# Editing an antibody Fv against a NIPSNAP domain-containing protein

The binder covers a mostly helical surface, bordered by strands, on a NIPSNAP domain-containing protein from Actinomycetes. The surface mixes aromatic and charged side chains.

Target sequence: MIYELREYVAHDHTTDRVHDRFQKATIPLFERHGLELMGFWVDAGDPRRIVYLLRFEDEQAQRRAWEGFQKDPEWKDAKQTSETDGPIVAEMSSRNLLEVPYWPSSDTGGTR

Starting Fv: VH: EVKLLESGGGLVQPGGSQKLSCAASGFTFKDYYMSWVRQAPGKGLEWIGEIDPKHSRTNYTPSLKDKFIISRDNAKNTLYLQMSKVRSEDTALYYCARMFGSSFDYWGQGTTLTVSS VL: DIVMTQAAFSNPVTLGTSASISCRSSKSLVNEFLFDDLYWYLQKPGQSPQLLIYQASFRASGVPDRFSSSGSGTDFTLRISRVEAEDVGVYYCAQGVELPYTFGGGTKLEIK

A model of the two together, with the target as the first chain:
Amino acid sequence: MIYELREYVAHDHTTDRVHDRFQKATIPLFERHGLELMGFWVDAGDPRRIVYLLRFEDEQAQRRAWEGFQKDPEWKDAKQTSETDGPIVAEMSSRNLLEVPYWPSSDTGGTR
Amino acid sequence: EVKLLESGGGLVQPGGSQKLSCAASGFTFKDYYMSWVRQAPGKGLEWIGEIDPKHSRTNYTPSLKDKFIISRDNAKNTLYLQMSKVRSEDTALYYCARMFGSSFDYWGQGTTLTVSS
Amino acid sequence: DIVMTQAAFSNPVTLGTSASISCRSSKSLVNEFLFDDLYWYLQKPGQSPQLLIYQASFRASGVPDRFSSSGSGTDFTLRISRVEAEDVGVYYCAQGVELPYTFGGGTKLEIK
Repeated sequence: MIYELREYVAHDHTTDRVHDRFQKATIPLFERHGLELMGFWVDAGDPRRIVYLLRFEDEQAQRRAWEGFQKDPEWKDAKQTSETDGPIVAEMSSRNLLEVPYWPSSDTGGTR
Repeated sequence: EVKLLESGGGLVQPGGSQKLSCAASGFTFKDYYMSWVRQAPGKGLEWIGEIDPKHSRTNYTPSLKDKFIISRDNAKNTLYLQMSKVRSEDTALYYCARMFGSSFDYWGQGTTLTVSS
Repeated sequence: DIVMTQAAFSNPVTLGTSASISCRSSKSLVNEFLFDDLYWYLQKPGQSPQLLIYQASFRASGVPDRFSSSGSGTDFTLRISRVEAEDVGVYYCAQGVELPYTFGGGTKLEIK
């Protein structure tokens, strides 16, 4: 398993459009293309910042999922429609994460 | 096998009009964005524009907007380029291309438009 | 418009040796998913262009692994590790990060 932690910061005036695009297009397209969404949050101290976590079987699956998503004509249309007045995401970051062998430690007693 | 076959080129006088066609086979044409790209003699490649699968959105290189109209007929698996008010600078080999995201993964052989005085 | 810059000619190469082709963009090609929307095409003599590399790192189907791409942001390099006679032609870089899509001027690979 590999996890990908992503963060987006909207422009001052585009936060609602970022959420609307995620809700109507991005999340359904993630499901179609195998980007398994493990969590989706807003930063408690910055309402323009969203954070989400993806899970993949391995790096190969991660590559195929992003490729399929990005080539989907429905994504291309959703991006163009939401960004008629310019980009709606100001900053973004991503990093891959691996599980540690000692967490969750309840797996050694794992019947709860 | 993916095949794209352009036709409709030839000799056109300045100020004239021409319509190019691209016959597609070997893939589900109605599911793909398509583009036209041209290459003037001895020059590089210039993207003309694109059209979405459902013929609801077109985008063009800004200097070619209003001169060139891209359309498609999904029942006939055919992409079109309507050109109007052509000039000598429009002399080029015109390629039909299938889009893969924002790349062009299959190209036809091209059809030549020659604009003479 | 994003300007893509290439030298018109590579240094002539001996068959079986390595060649490098450079491409520079006037603006970062990093998309909102943190991929570089940089593409490499080969136009062999008398032929249509063919896609070699998409998103600066992925080989298109059927492209030999002796072709690779490196770089990010604004500076990119296509590397050919064992040049063959069939590699002769003009190599174009292109960007897909914003409209209008634009190509470099092409770099001619020559065999000495």

All structures and changes in binding come from computation, not measurement. Binder residues are marked VH or VL and numbered sequentially along each chain; unmarked residues belong to the target.

## 1. VL F58Y

The predicted consequence of VL F58Y is preserved binding. Either ring at this CDR-L2 position rests against target R63, and the added hydroxyl finds no partner. The starting design remains the running best.

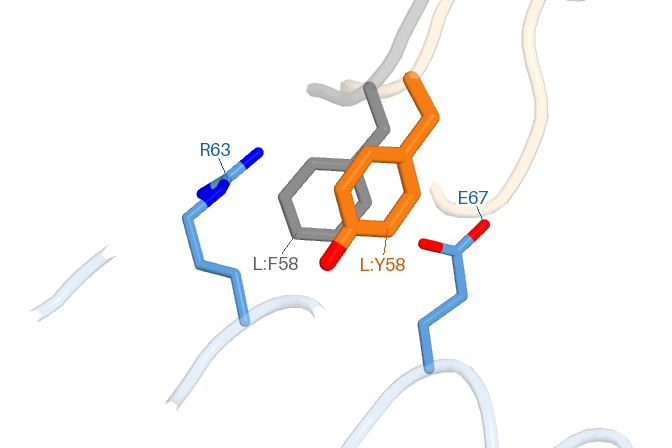
VL F58Y beside R63 and E67, with the old side chain gray, the new one orange and target residues blue. Only one of the repeated predictions is pictured each time, with dashes for its possible hydrogen bonds; some don't hold up in repeat predictions, and the text doesn't count them.

## 2. VH D31E, VH Y33G and VL E32D

Modelling VH D31E, VH Y33G and VL E32D together suggests far poorer binding, and they are dropped. Beforehand, in CDR-H1, VH D31 grazes P73 and VH Y33 lies against P73 and K76. In CDR-L1, VL E32 forms salt bridges with R21 and K79. The variant cannot be placed reliably on the target. Removing a ring or shortening an acid could be responsible, but the effects are not separable.

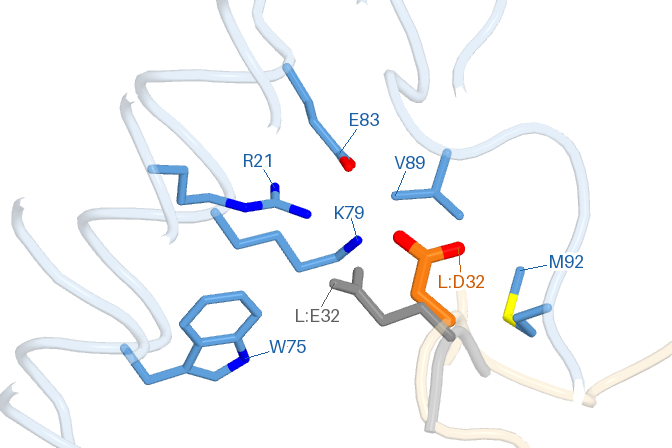
VL E32D, laid onto the earlier design's pose, near target R21, K79 and E83.

## 3. VL F33E, VL F35L and VL Q55Y

When VL F33E, VL F35L and VL Q55Y enter the running best, predicted binding is greatly weakened, so none is kept. In the starting CDR-L1, VL F33 nestles among W66, F69, Q70 and W75, and VL F35 leans on W66 and Q70. VL Q55, in CDR-L2, hydrogen-bonds to Q70. No dependable arrangement emerges for the variant. A carboxylate among aromatic rings is plausibly costly, though the other edits may contribute.

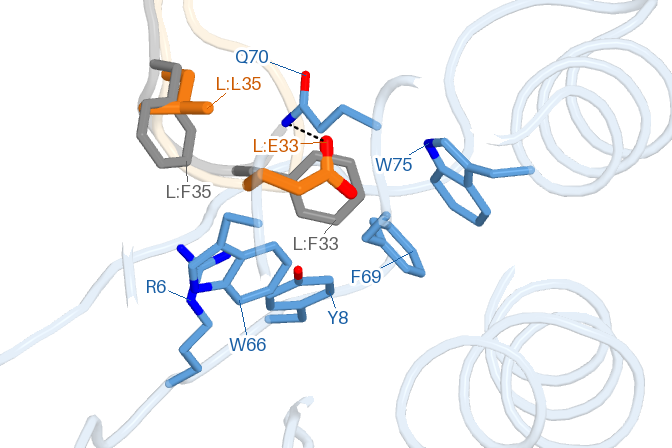
VL F33E and VL F35L with target W66, F69, Q70 and W75.

## 4. VH Y33W

The expected result of VH Y33W is much the same binding, and tyrosine stays. The larger indole keeps contact with P73 and K76, reaches D77 and Q80, and hydrogen-bonds to the P73 backbone. Meanwhile VH R57 loses its hydrogen bond to Q80, which may offset those gains.

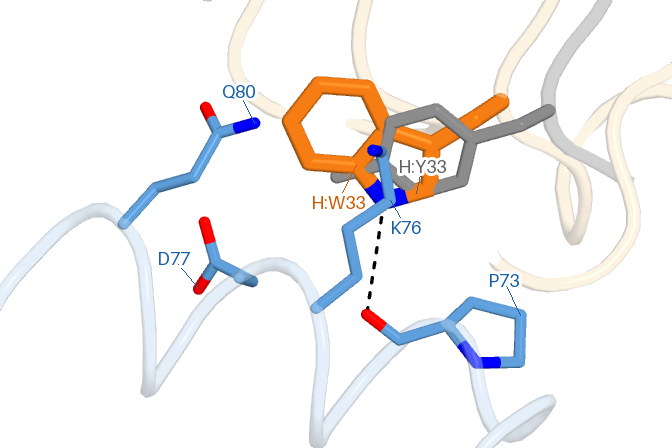
VH Y33W with target P73, K76, D77 and Q80.

## 5. VH F100Y

Evaluating VH F100Y suggests better predicted binding, and the edit joins the running best. Phenylalanine at this CDR-H3 position sits against E67 and K71. Tyrosine retains the K71 contact and hydrogen-bonds to E67, so a polar group appears to suit these charged neighbours.

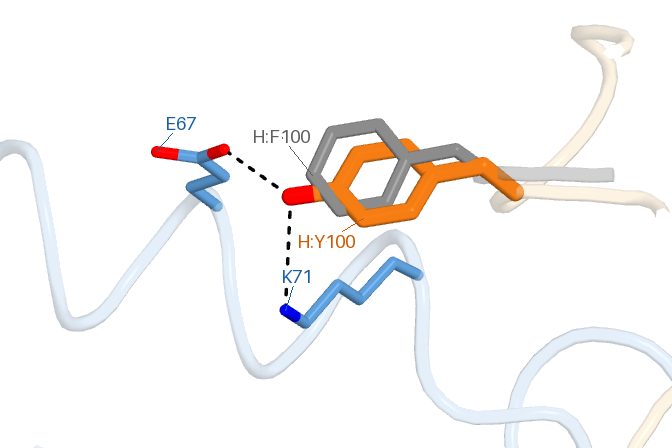
VH F100Y with target E67 and K71.

## 6. VH P53R

With VH P53R introduced, modelled binding improves, and the edit is carried forward. The CDR-H2 proline only brushes P73, whereas arginine lies against it and forms a salt bridge with D77. VH Y33 also gains packing and a hydrogen bond with D77. These gains apparently outweigh losing the salt bridge from VH R57 to D77 and the hydrogen bond from VH N59 to Q80.

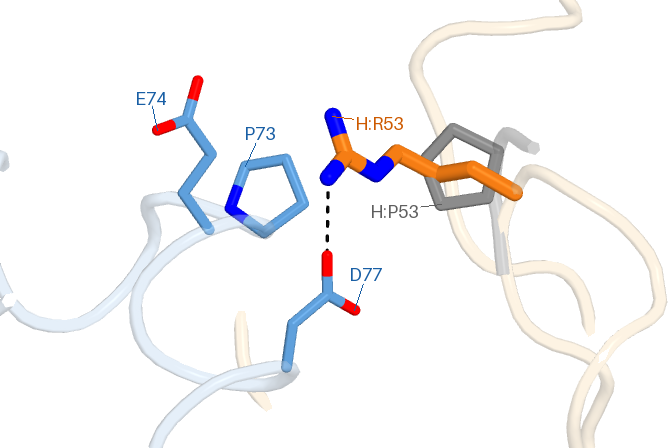
VH P53R with target P73, E74 and D77.

## 7. VH M99E

The computed consequence of VH M99E is strengthened binding, giving a new running best. Methionine in CDR-H3 hardly meets K76, while glutamate forms a salt bridge with it. Matching the lysine's positive charge probably explains the gain.

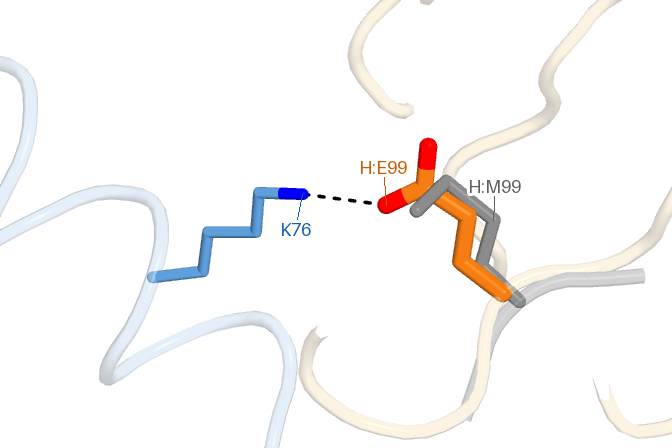
VH M99E with target K76.

## 8. VH R53P

Modelling the reversion VH R53P suggests poorer binding, so arginine stays. Proline gives up the D77 salt bridge and most contact with P73, and VH Y33 loses its hydrogen bond to D77. VH N59 regains its bond to Q80, which seems insufficient compensation.

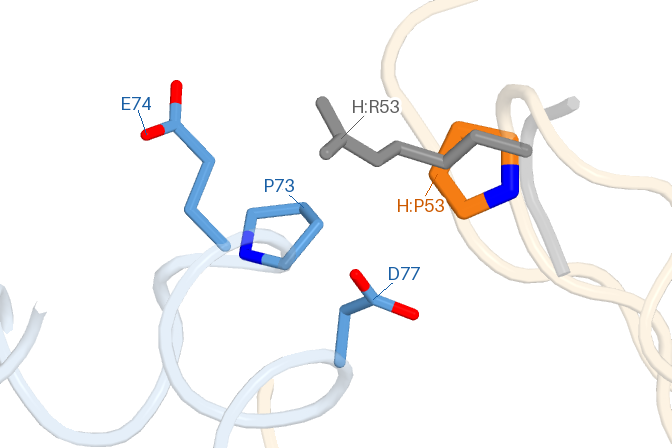
VH R53P with target P73, E74 and D77.

## 9. VL F35L

When VL F35L is introduced alone, predicted binding is weakened, and the edit is discarded. Leucine only skims W66 and Q70, where phenylalanine makes close contact, suggesting that the ring's reach and flat face matter. Elsewhere, VH R57 loses its hydrogen bond to T81.

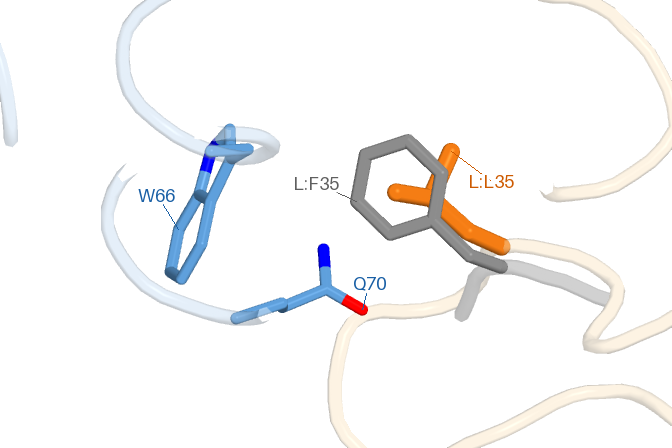
VL F35L with target W66 and Q70.

## 10. VH Y100F

The predicted effect of VH Y100F is weakened binding, leaving the running best unchanged. Phenylalanine still meets K71 but cannot hydrogen-bond to E67. This supports the hydroxyl as the source of the gain in step 5.

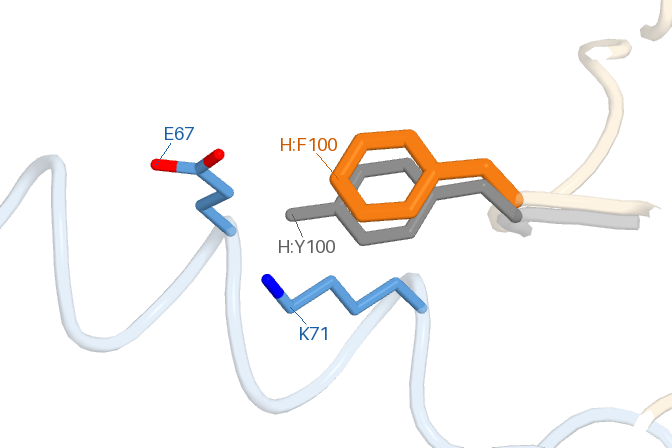
VH Y100F with target E67 and K71.

## 11. VL E32H

Computation for VL E32H points to poorer binding, and glutamate is retained. Histidine touches K79 and M92 but loses the salt bridges to R21 and K79, the packing against W75 and the backbone hydrogen bond to R6. Removing a negative charge near E83 evidently does not compensate, although this step cannot show which loss matters.

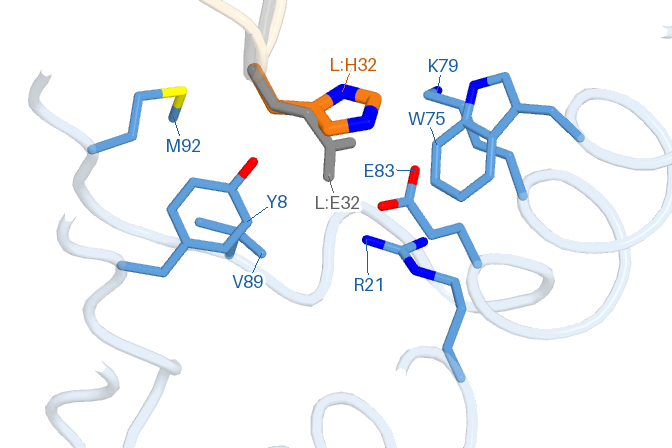
VL E32H with target R21, W75, K79, E83 and M92.

## 12. VH Y100D, VL L34G and VL V97L

When VH Y100D, VL L34G and VL V97L are introduced together, predicted binding improves, and all are adopted. VH D100 trades the hydrogen bond to E67 for a salt bridge with K71, against which the framework residue VL Y54 now also rests. VL G34 largely gives up the leucine's contacts with M92, S93 and S94. VL position 97, in CDR-L3, has no consistent target contact before or after. The new charge pair is a plausible contributor, but no edit can be credited individually.

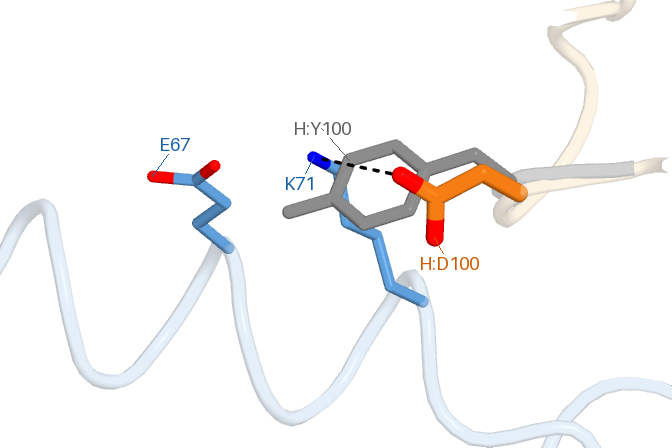
VH Y100D with target E67 and K71.

## 13. VL E32L

The modelled consequence of VL E32L is essentially preserved binding, and the running best keeps glutamate. Leucine exchanges the R21 and K79 salt bridges for nonpolar contact with Y8, V89 and M92, and removes the like charge near E83. Unlike histidine, it maintains the backbone hydrogen bond to R6. Packing may therefore substitute for charge pairing here, provided that bond survives.

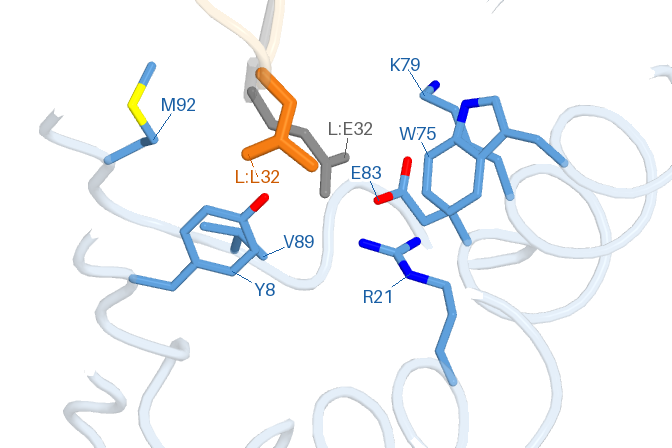
VL E32L with target Y8, R21, K79, V89 and M92.

## 14. VH D52N, VL F33W and VL Y54K

Modelling VH D52N, VL F33W and VL Y54K suggests poorer binding, and none is carried forward. VH N52 removes a CDR-H2 negative charge near D77. VL W33 keeps the phenylalanine's contacts and extends to Y8, T26 and F30. VL K54 replaces the tyrosine's hydrogen bond and packing with a salt bridge to E67, but puts positive charge beside K71, which loses its salt bridge to VH D100.

New backbone hydrogen bonds, from VH G101 to K76 and VL E32 to Y8, do not rescue the variant. Repulsion at K71 or crowding by the indole could be responsible.

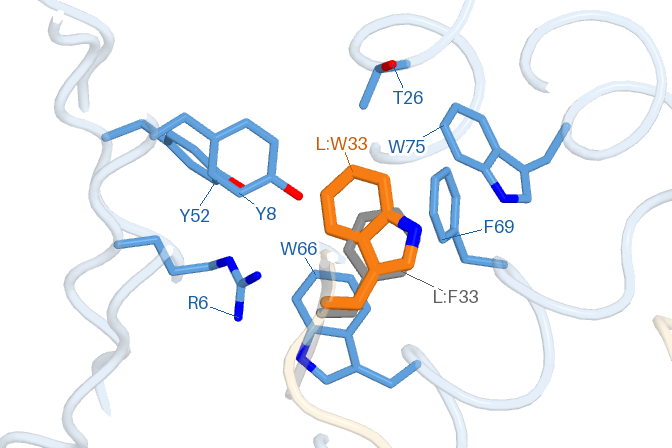
VL F33W with target Y8, T26, F30, W66, F69 and W75.

## 15. VL F33Y

When VL F33Y is placed in the running best, computed binding is greatly weakened, and the edit is rejected. Tyrosine keeps the backbone bond to R6 and the contacts with W66, F69, Q70 and W75. It adds a hydrogen bond to W75, while VH R57 loses its bond to T81. These contacts do not explain so large a drop; the hydroxyl may be costly to desolvate among aromatic rings.

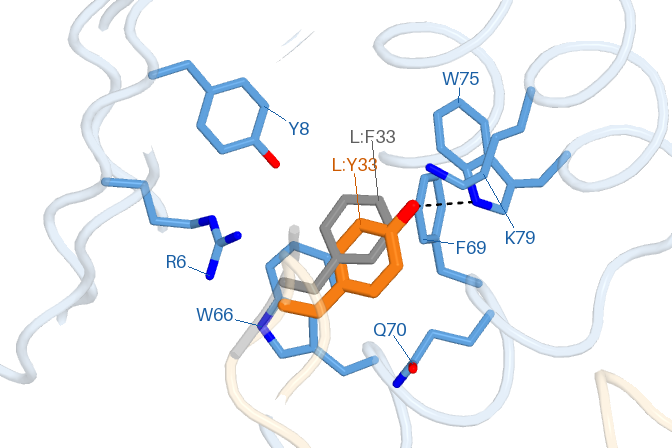
VL F33Y with target R6, W66, F69, Q70 and W75.

## The final design and what the target favors

The overall best is the design from step 12, predicted to bind far better than the start, with a confidently modelled interface. Relative to the start, it carries VH P53R, VH M99E, VH F100D, VL L34G and VL V97L.

Final Fv: VH: EVKLLESGGGLVQPGGSQKLSCAASGFTFKDYYMSWVRQAPGKGLEWIGEIDRKHSRTNYTPSLKDKFIISRDNAKNTLYLQMSKVRSEDTALYYCAREDGSSFDYWGQGTTLTVSS VL: DIVMTQAAFSNPVTLGTSASISCRSSKSLVNEFGFDDLYWYLQKPGQSPQLLIYQASFRASGVPDRFSSSGSGTDFTLRISRVEAEDVGVYYCAQGLELPYTFGGGTKLEIK

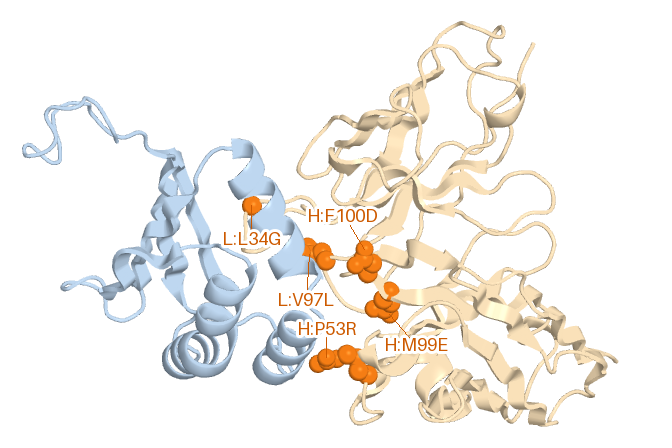
The whole final complex, with the target pale blue, the binder pale orange and side chains that differ from the start as orange spheres.

On the aromatic patch around W66, the predictions favor phenylalanine at VL 33 and VL 35. Nearby, VL 32 accepts glutamate or leucine, both of which preserve the backbone bond to R6. Along the charged helical surface, they favor complementary partners: arginine at VH 53 for D77 and glutamate at VH 99 for K76. VH 100 suits a polar residue, either tyrosine for E67 or, tested only in combination, aspartate for K71. At VH 33, tyrosine and tryptophan fare alike.

The predictions disfavor tyrosine at VL 33 strongly, along with leucine at VL 35, histidine at VL 32, proline at VH 53 and phenylalanine at VH 100. Less certainly, the combined edits caution against removing the VH 33 ring, putting an acid in the aromatic patch or placing lysine beside K71.